User: How does this starting nanobody sit on its target, excinuclease ABC subunit C from Ignavibacteriota, or possibly one domain of it?
Target: METFFTYIIFSPSKNRFYVGSTNDIQRRLNEHNSGQTKSTRPGKPWNLVFLKEFSSKSEAMKLEIKIKKRGIKRFLNDIQPG
Starting design: QVQLVESGGGLVQAGGSLRLSCAVSGRIFSDDYVGWFRQAPGKEREFVATIRLSGGLTLYADSVKGRFTISRDTAKNMVFLQMNSLKIEDTALYYCAVNALSGGILTLFAENFKYWGQGTQVTVSS

In silico complex, binder last:
Amino acid sequence: METFFTYIIFSPSKNRFYVGSTNDIQRRLNEHNSGQTKSTRPGKPWNLVFLKEFSSKSEAMKLEIKIKKRGIKRFLNDIQPG
Amino acid sequence: QVQLVESGGGLVQAGGSLRLSCAVSGRIFSDDYVGWFRQAPGKEREFVATIRLSGGLTLYADSVKGRFTISRDTAKNMVFLQMNSLKIEDTALYYCAVNALSGGILTLFAENFKYWGQGTQVTVSS
Repeated sequence: METFFTYIIFSPSKNRFYVGSTNDIQRRLNEHNSGQTKSTRPGKPWNLVFLKEFSSKSEAMKLEIKIKKRGIKRFLNDIQPG
Repeated sequence: QVQLVESGGGLVQAGGSLRLSCAVSGRIFSDDYVGWFRQAPGKEREFVATIRLSGGLTLYADSVKGRFTISRDTAKNMVFLQMNSLKIEDTALYYCAVNALSGGILTLFAENFKYWGQGTQVTVSS
């Protein structure tokens, strides 16, 4: 059974968030931090700040889209424990 | 209510090894994460490693990859951090913590870990 993830990463040097989805979070994080993803290369190193597991790709992508529409920073504030 | 008790810290020479233990008691769910953080004097608390109690997904800070291994014994509600090839830079107070977010959500911000132990000191000497 394949697992899918929605994730958010943060660059302290660029003060920037990035949201994505993947079926392999460890590999994807390594790709961002080794400079293999062009759009995130300037902001490395990136810190994982959010992860949510799903059993389907479509559900992971739906959450990614929701986060993009809400705004990443605002979404993170929404989920903070009290 | 969740309680965490760390043990296994101490003084070790550079290149040596230590195994930290975290005894977790209270209300823990299988989709929770247990993590290790550390804080050196004058520095902010930093993420070290985390493990999902169900399925065993592990994540590591880049500074400890290949040297530290996080593991769990779910029958005993124990989480361990095996620290090998220790460096002077690994000197810190090490904390075990439980992520407070439900539904299998993980964040690595320290403020999103609701329950913390009191810490165990690791000191690496030359």

Model: The structures and effects described here are all computed, and none has been confirmed by experiment. Numbering is sequential along each chain and follows no antibody scheme.

The binder's CDR3 runs along the target strand from L48 to K52. Binder L106 and G103 make backbone hydrogen bonds with target L51 and K52, while I105 through F109 lay side chains against the strand. Binder L101 rests on the target's I79 and P81, near its C-terminus. In CDR2, R52 forms a salt bridge with target E53, L57 meets target F5, and the T58 backbone bonds to target Q26. Framework K65 hydrogen-bonds to target N30.

User: Taking that design as the template, the best so far, does L101F weaken or strengthen binding?

Model: Neither; predicted binding is steady. The larger ring keeps this CDR3 position's contacts with target I79 and P81 and adds Q80. The loop seems to accept either hydrophobic side chain, and the template keeps leucine.

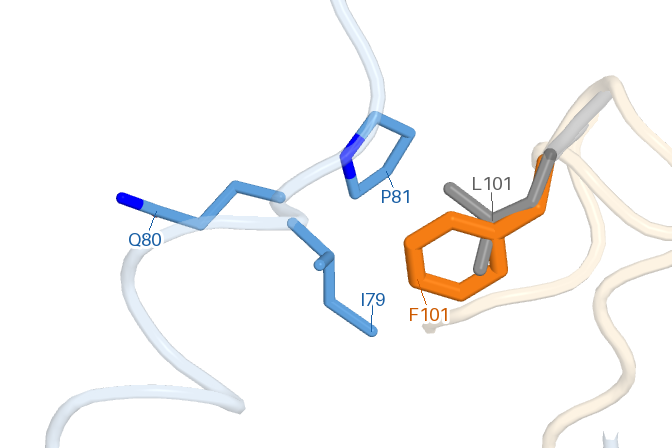
L101F beside target I79, Q80 and P81, with the old side chain gray, the new one orange and target residues blue. In every panel, a dashed line is a polar contact in that particular model; a bond that most other predictions lack is treated as absent in the text.

User: Identify the impact of F109L with N112G on binding strength.

Model: Predicted strength is essentially unaffected. Both are in CDR3. Leucine covers target V49 as phenylalanine does, so a ring appears unnecessary there. Glycine gives up only the asparagine's faint contact with target Q80 and P81. Neither edit is kept.

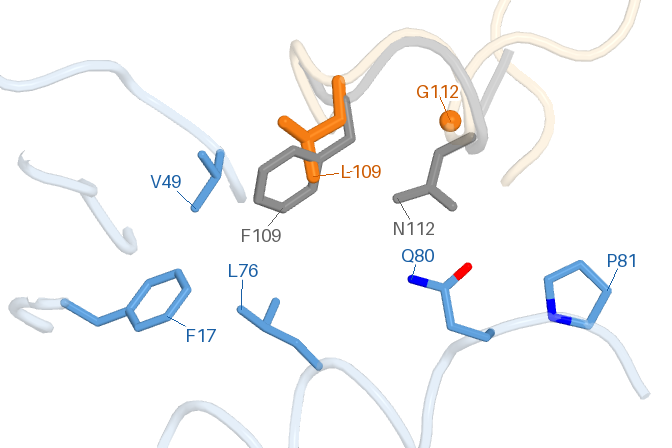
F109L and N112G, with target residues including V49, Q80 and P81.

User: Good or bad for binding: G104K?

Model: Neither, in the prediction. This CDR3 glycine only grazes target L51 and K52, whereas lysine lies against target E53. Binder Y33 also gains a hydrogen bond to E53, and binder I105 reaches target K52. Lysine beside glutamate looks attractive, but no salt bridge appears between them, and the template stays.

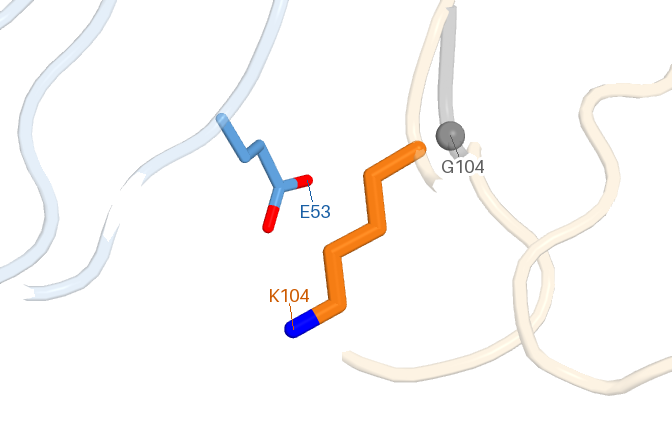
G104K next to target E53.

User: Does L59I confer improved recognition of the target?

Model: No; modelled recognition is about the same. The CDR2 leucine lightly brushes target I25, Q26, L48 and L51. Isoleucine settles against L48, and binder I105 again picks up target K52. Rearranging a similar amount of hydrophobic surface seems to matter little, so leucine remains.

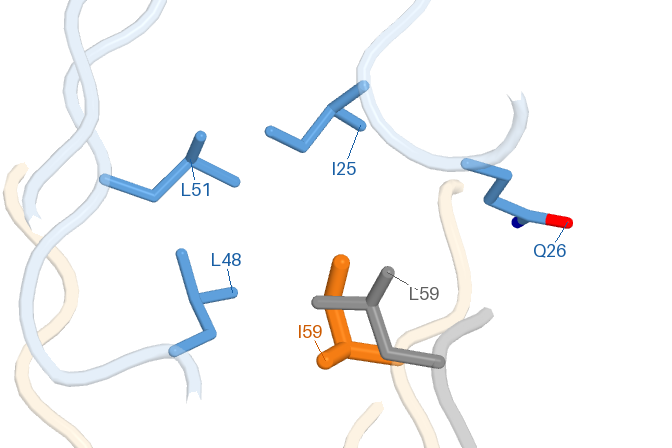
L59I among target I25, Q26, L48 and L51.

User: Does T58I weaken or strengthen binding?

Model: Neither, as computed. This CDR2 residue bonds to target Q26 through its backbone, which isoleucine does equally well. That probably explains why losing the hydroxyl costs nothing evident. The edit is not carried forward.

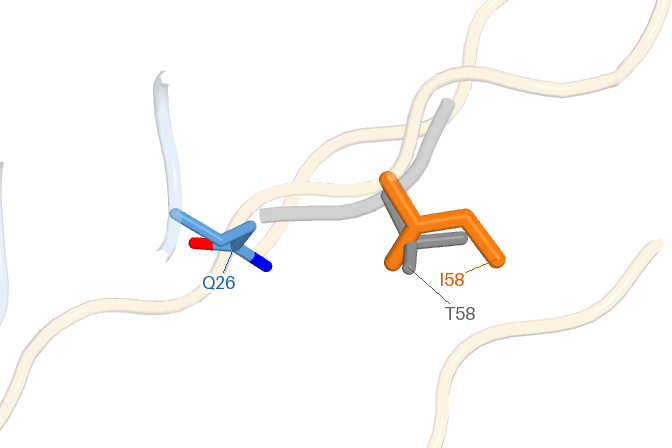
T58I beside target Q26.

User: What is the impact of G103Y with L106M?

Model: Predicted binding strength decreases. In the template, these CDR3 residues make backbone bonds with target K52 and L51, and the leucine side chain also leans on L51. The variant cannot be placed reliably on the target, so its contacts are unknown. Tyrosine might crowd the strand, or flexible methionine might fit less well, but the effects cannot be separated. Both edits are dropped.

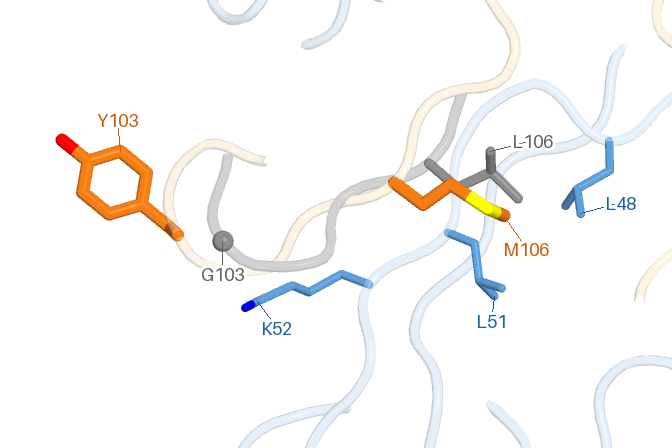
G103Y and L106M, with target L48, L51 and K52.

User: Good or bad for binding: T58V with G104S?

Model: Neither is predicted. Valine preserves the backbone bond to target Q26. Serine, where glycine makes little contact, hydrogen-bonds to target K52 and touches E53. Binder I105 gains target K52, while binder L57 leaves target F5. The gains and the loss may offset each other, and the template is unchanged.

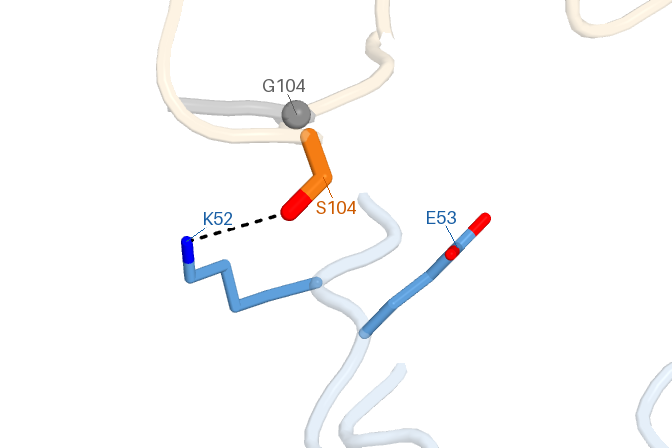
G104S beside target K52 and E53.

User: Does Y33R improve recognition?

Model: No, predicted recognition worsens. The CDR1 tyrosine just skims target L51, and with arginine no dependable binding arrangement emerges. The contacts don't explain this, though a charge may be unwelcome so near a hydrophobic residue. Tyrosine stays.

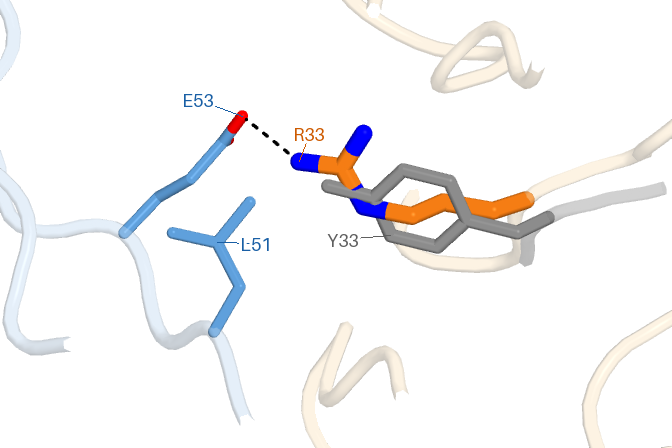
Y33R with target L51 and E53.

User: Does N112S weaken or strengthen binding?

Model: Neither; the prediction holds level. Asparagine grazes target Q80 and P81, serine only P81, and binder I105 gains target K52. One small, neutral polar residue seems as good as another at this edge of the interface. The template keeps asparagine.

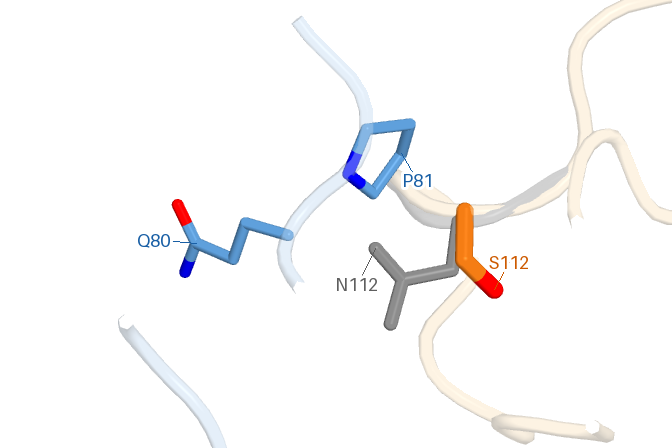
N112S near target Q80 and P81.

User: Identify the impact of Y33F with L59F.

Model: Computed binding strength hardly changes. Binder position 33 loses its slight touch on target L51. At binder position 59, the ring turns glancing contacts into firm packing with target I25, L29, L48 and L51. However, binder K65 loses its bond to target N30. Fuller hydrophobic coverage brings no net gain in this pair, which is set aside.

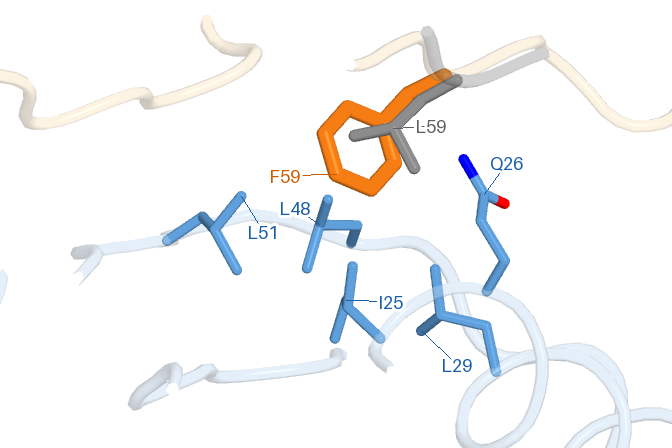
L59F among target I25, Q26, L29, L48 and L51.

User: Good or bad for binding: Y33R with L59Y?

Model: Bad, by prediction. Both original residues touch the target lightly, at L51 among other places, but the variant's placement is too uncertain to read new contacts. Y33R is unfavorable alone and could account for the decline, so this says little about L59Y. Neither is kept.

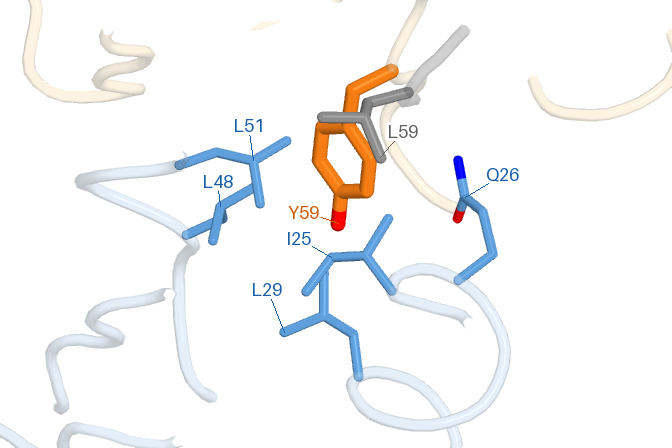
L59Y with target I25, Q26, L29, L48 and L51.

User: Does L57F confer improved recognition?

Model: No; it is expected to stay about the same. The CDR2 ring keeps target F5 and extends to I25 and L51. Meanwhile, binder T58 and K65 lose their bonds to target Q26 and N30. Extra packing appears to be traded for hydrogen bonds, and the starting design remains the template.

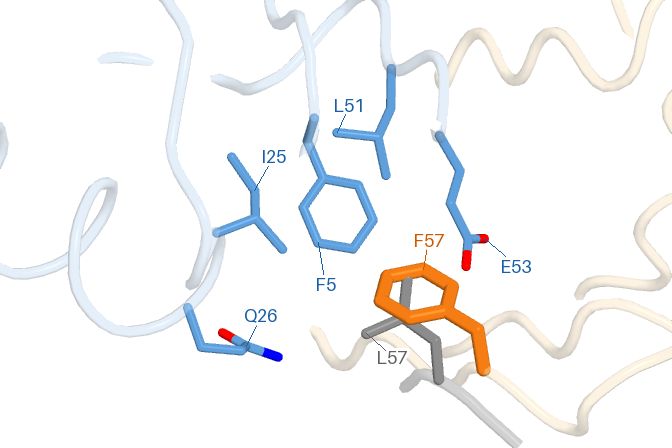
L57F with target F5, I25, Q26, L51 and E53.

User: Does D32K with L101F weaken or strengthen binding?

Model: It strengthens predicted binding by a large margin. F101 again spans target I79, Q80 and P81, while position 32 in CDR1 makes no lasting contact as aspartate or lysine. Binder Y33 gains a hydrogen bond to target E53, binder R52 presses against that glutamate, and binder L57 reaches target I25. Binder I105 loses target F50.

Since L101F alone is neutral, the gain appears to need D32K, either by itself or together with the ring. Reversing the charge may favor the approach to E53 or reposition the loops. This variant becomes the template.

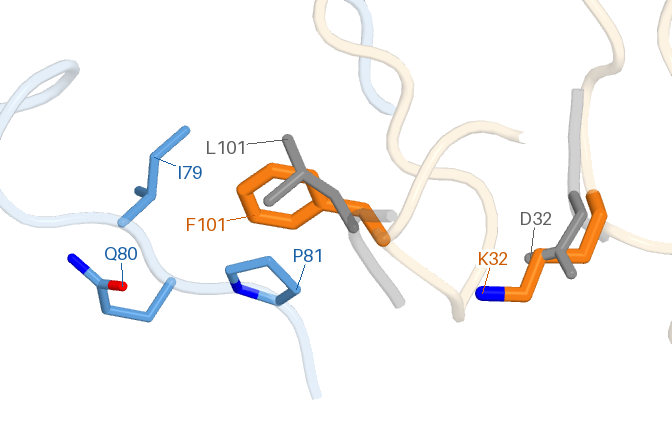
D32K and L101F, with target I79, Q80 and P81.

User: What is the impact of L108R on the new template?

Model: Predicted binding strength decreases sharply. In the template, this CDR3 leucine rests on target L48 and pairs backbone to backbone with V49. With arginine, the complex has no trustworthy arrangement. A long, charged side chain plausibly disrupts the close fit against the strand, and the edit is dropped.

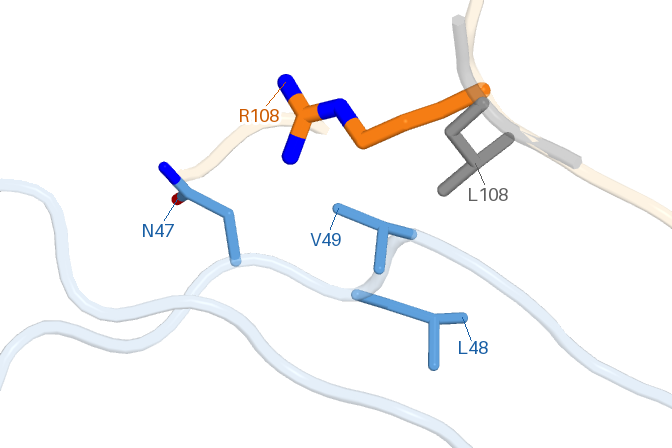
L108R with target N47, L48 and V49.

User: Good or bad for binding: N112D?

Model: Good, according to the prediction. In this template, neither asparagine nor aspartate holds a consistent contact with the target, so the contacts don't explain the gain. An effect of charge on the CDR3 loop is one possibility. The template now includes D112.

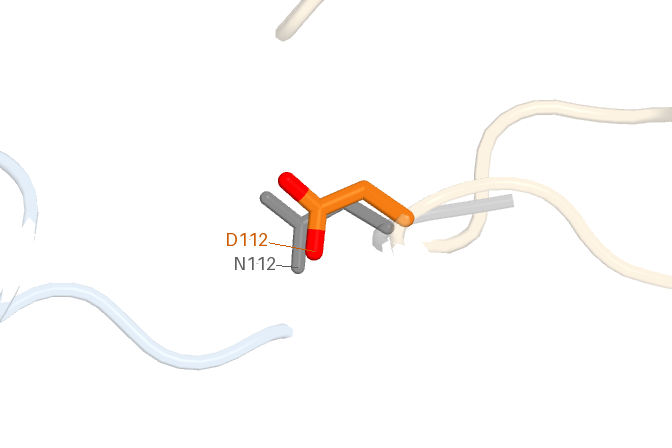
N112D, with no target residue close enough to be drawn.

User: Does L106F improve recognition?

Model: No, modelled recognition worsens greatly. Phenylalanine retains both the backbone bond and the packing with target L51, and even adds L48. But binder T58 loses a hydrogen bond to target Q26. The ring may be too bulky, nudging CDR2 away from the target helix. Leucine stays.

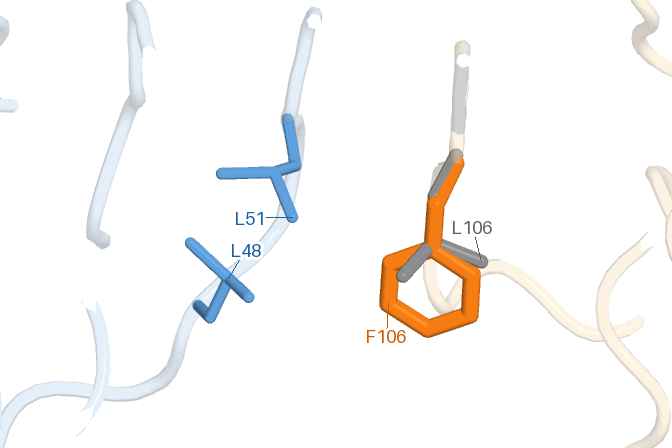
L106F against target L48 and L51.

User: Does L108T weaken or strengthen binding?

Model: It strengthens binding, as computed. Threonine preserves the backbone pairing with target V49 and exchanges leucine's packing on target L48 for a hydrogen bond to that residue's backbone. Taken with the arginine result, this suggests the site suits a compact side chain that can bond to the strand's edge. T108 joins the template.

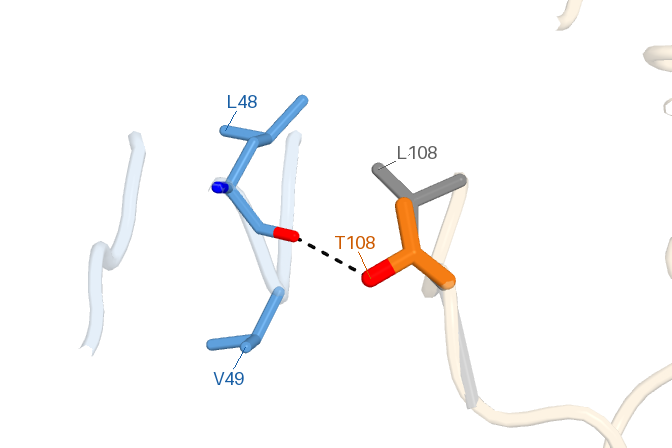
L108T beside target L48 and V49.

User: Identify the impact of F101T.

Model: Predicted binding strength falls steeply. Threonine holds none of the ring's contacts with target I79, Q80 and P81, and binder A100 also loses P81. New packing by binder T108 on target L48 and binder D112 on P81 does not compensate. The loop seems to need a sizeable hydrophobic partner, so F101 remains.

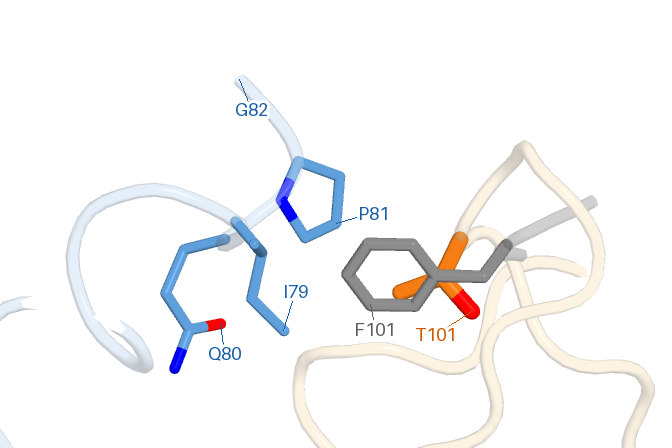
F101T with target I79, Q80, P81 and G82.

User: Good or bad for binding: G103A?

Model: Neither, in the model. Alanine keeps glycine's backbone bond to target K52, so there appears to be room for a methyl group but no benefit from it. The template keeps glycine.

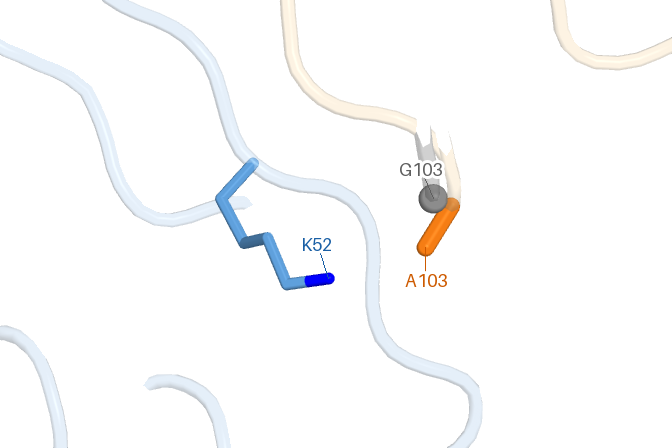
G103A beside target K52.

User: Which design is best overall?

Model: The template carrying D32K, L101F, L108T and N112D, which is predicted to bind far better than the start and has a confidently modelled interface.
Final design: QVQLVESGGGLVQAGGSLRLSCAVSGRIFSDKYVGWFRQAPGKEREFVATIRLSGGLTLYADSVKGRFTISRDTAKNMVFLQMNSLKIEDTALYYCAVNAFSGGILTTFAEDFKYWGQGTQVTVSS

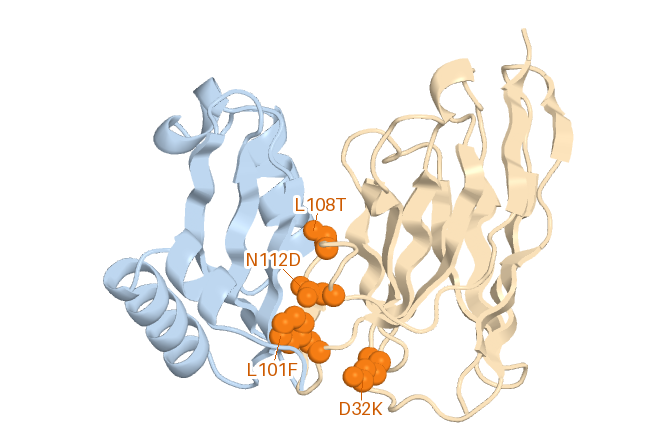
The whole final complex, with the target pale blue, the binder pale orange and side chains that differ from the start as orange spheres.

User: What does this target want from a binder?

Model: The predictions favor a CDR3 that pairs with the target strand, with binder G104, L106 and T108 bonding backbone to backbone with target E53, L51 and V49. On the binder, they favor leucine at 106, threonine's hydroxyl at 108, and a large hydrophobic residue at 101 to cover target I79 to P81. Glycine or alanine serves at 103.

Around that core, binder Y33 and R52 engage target E53, binder T58 and K65 bond to target Q26 and N30, and hydrophobic binder residues 57 and 59 cover the patch around target I25. Larger rings at those two positions show no net benefit in these variants. Binder K32, in the presence of F101, and D112 are favored despite lacking direct contacts.

The predictions argue against arginine at binder position 33 or 108, phenylalanine at 106, threonine at 101, and the pairing of G103Y with L106M. Added contact is not enough in itself, particularly when it comes with the loss of existing hydrogen bonds.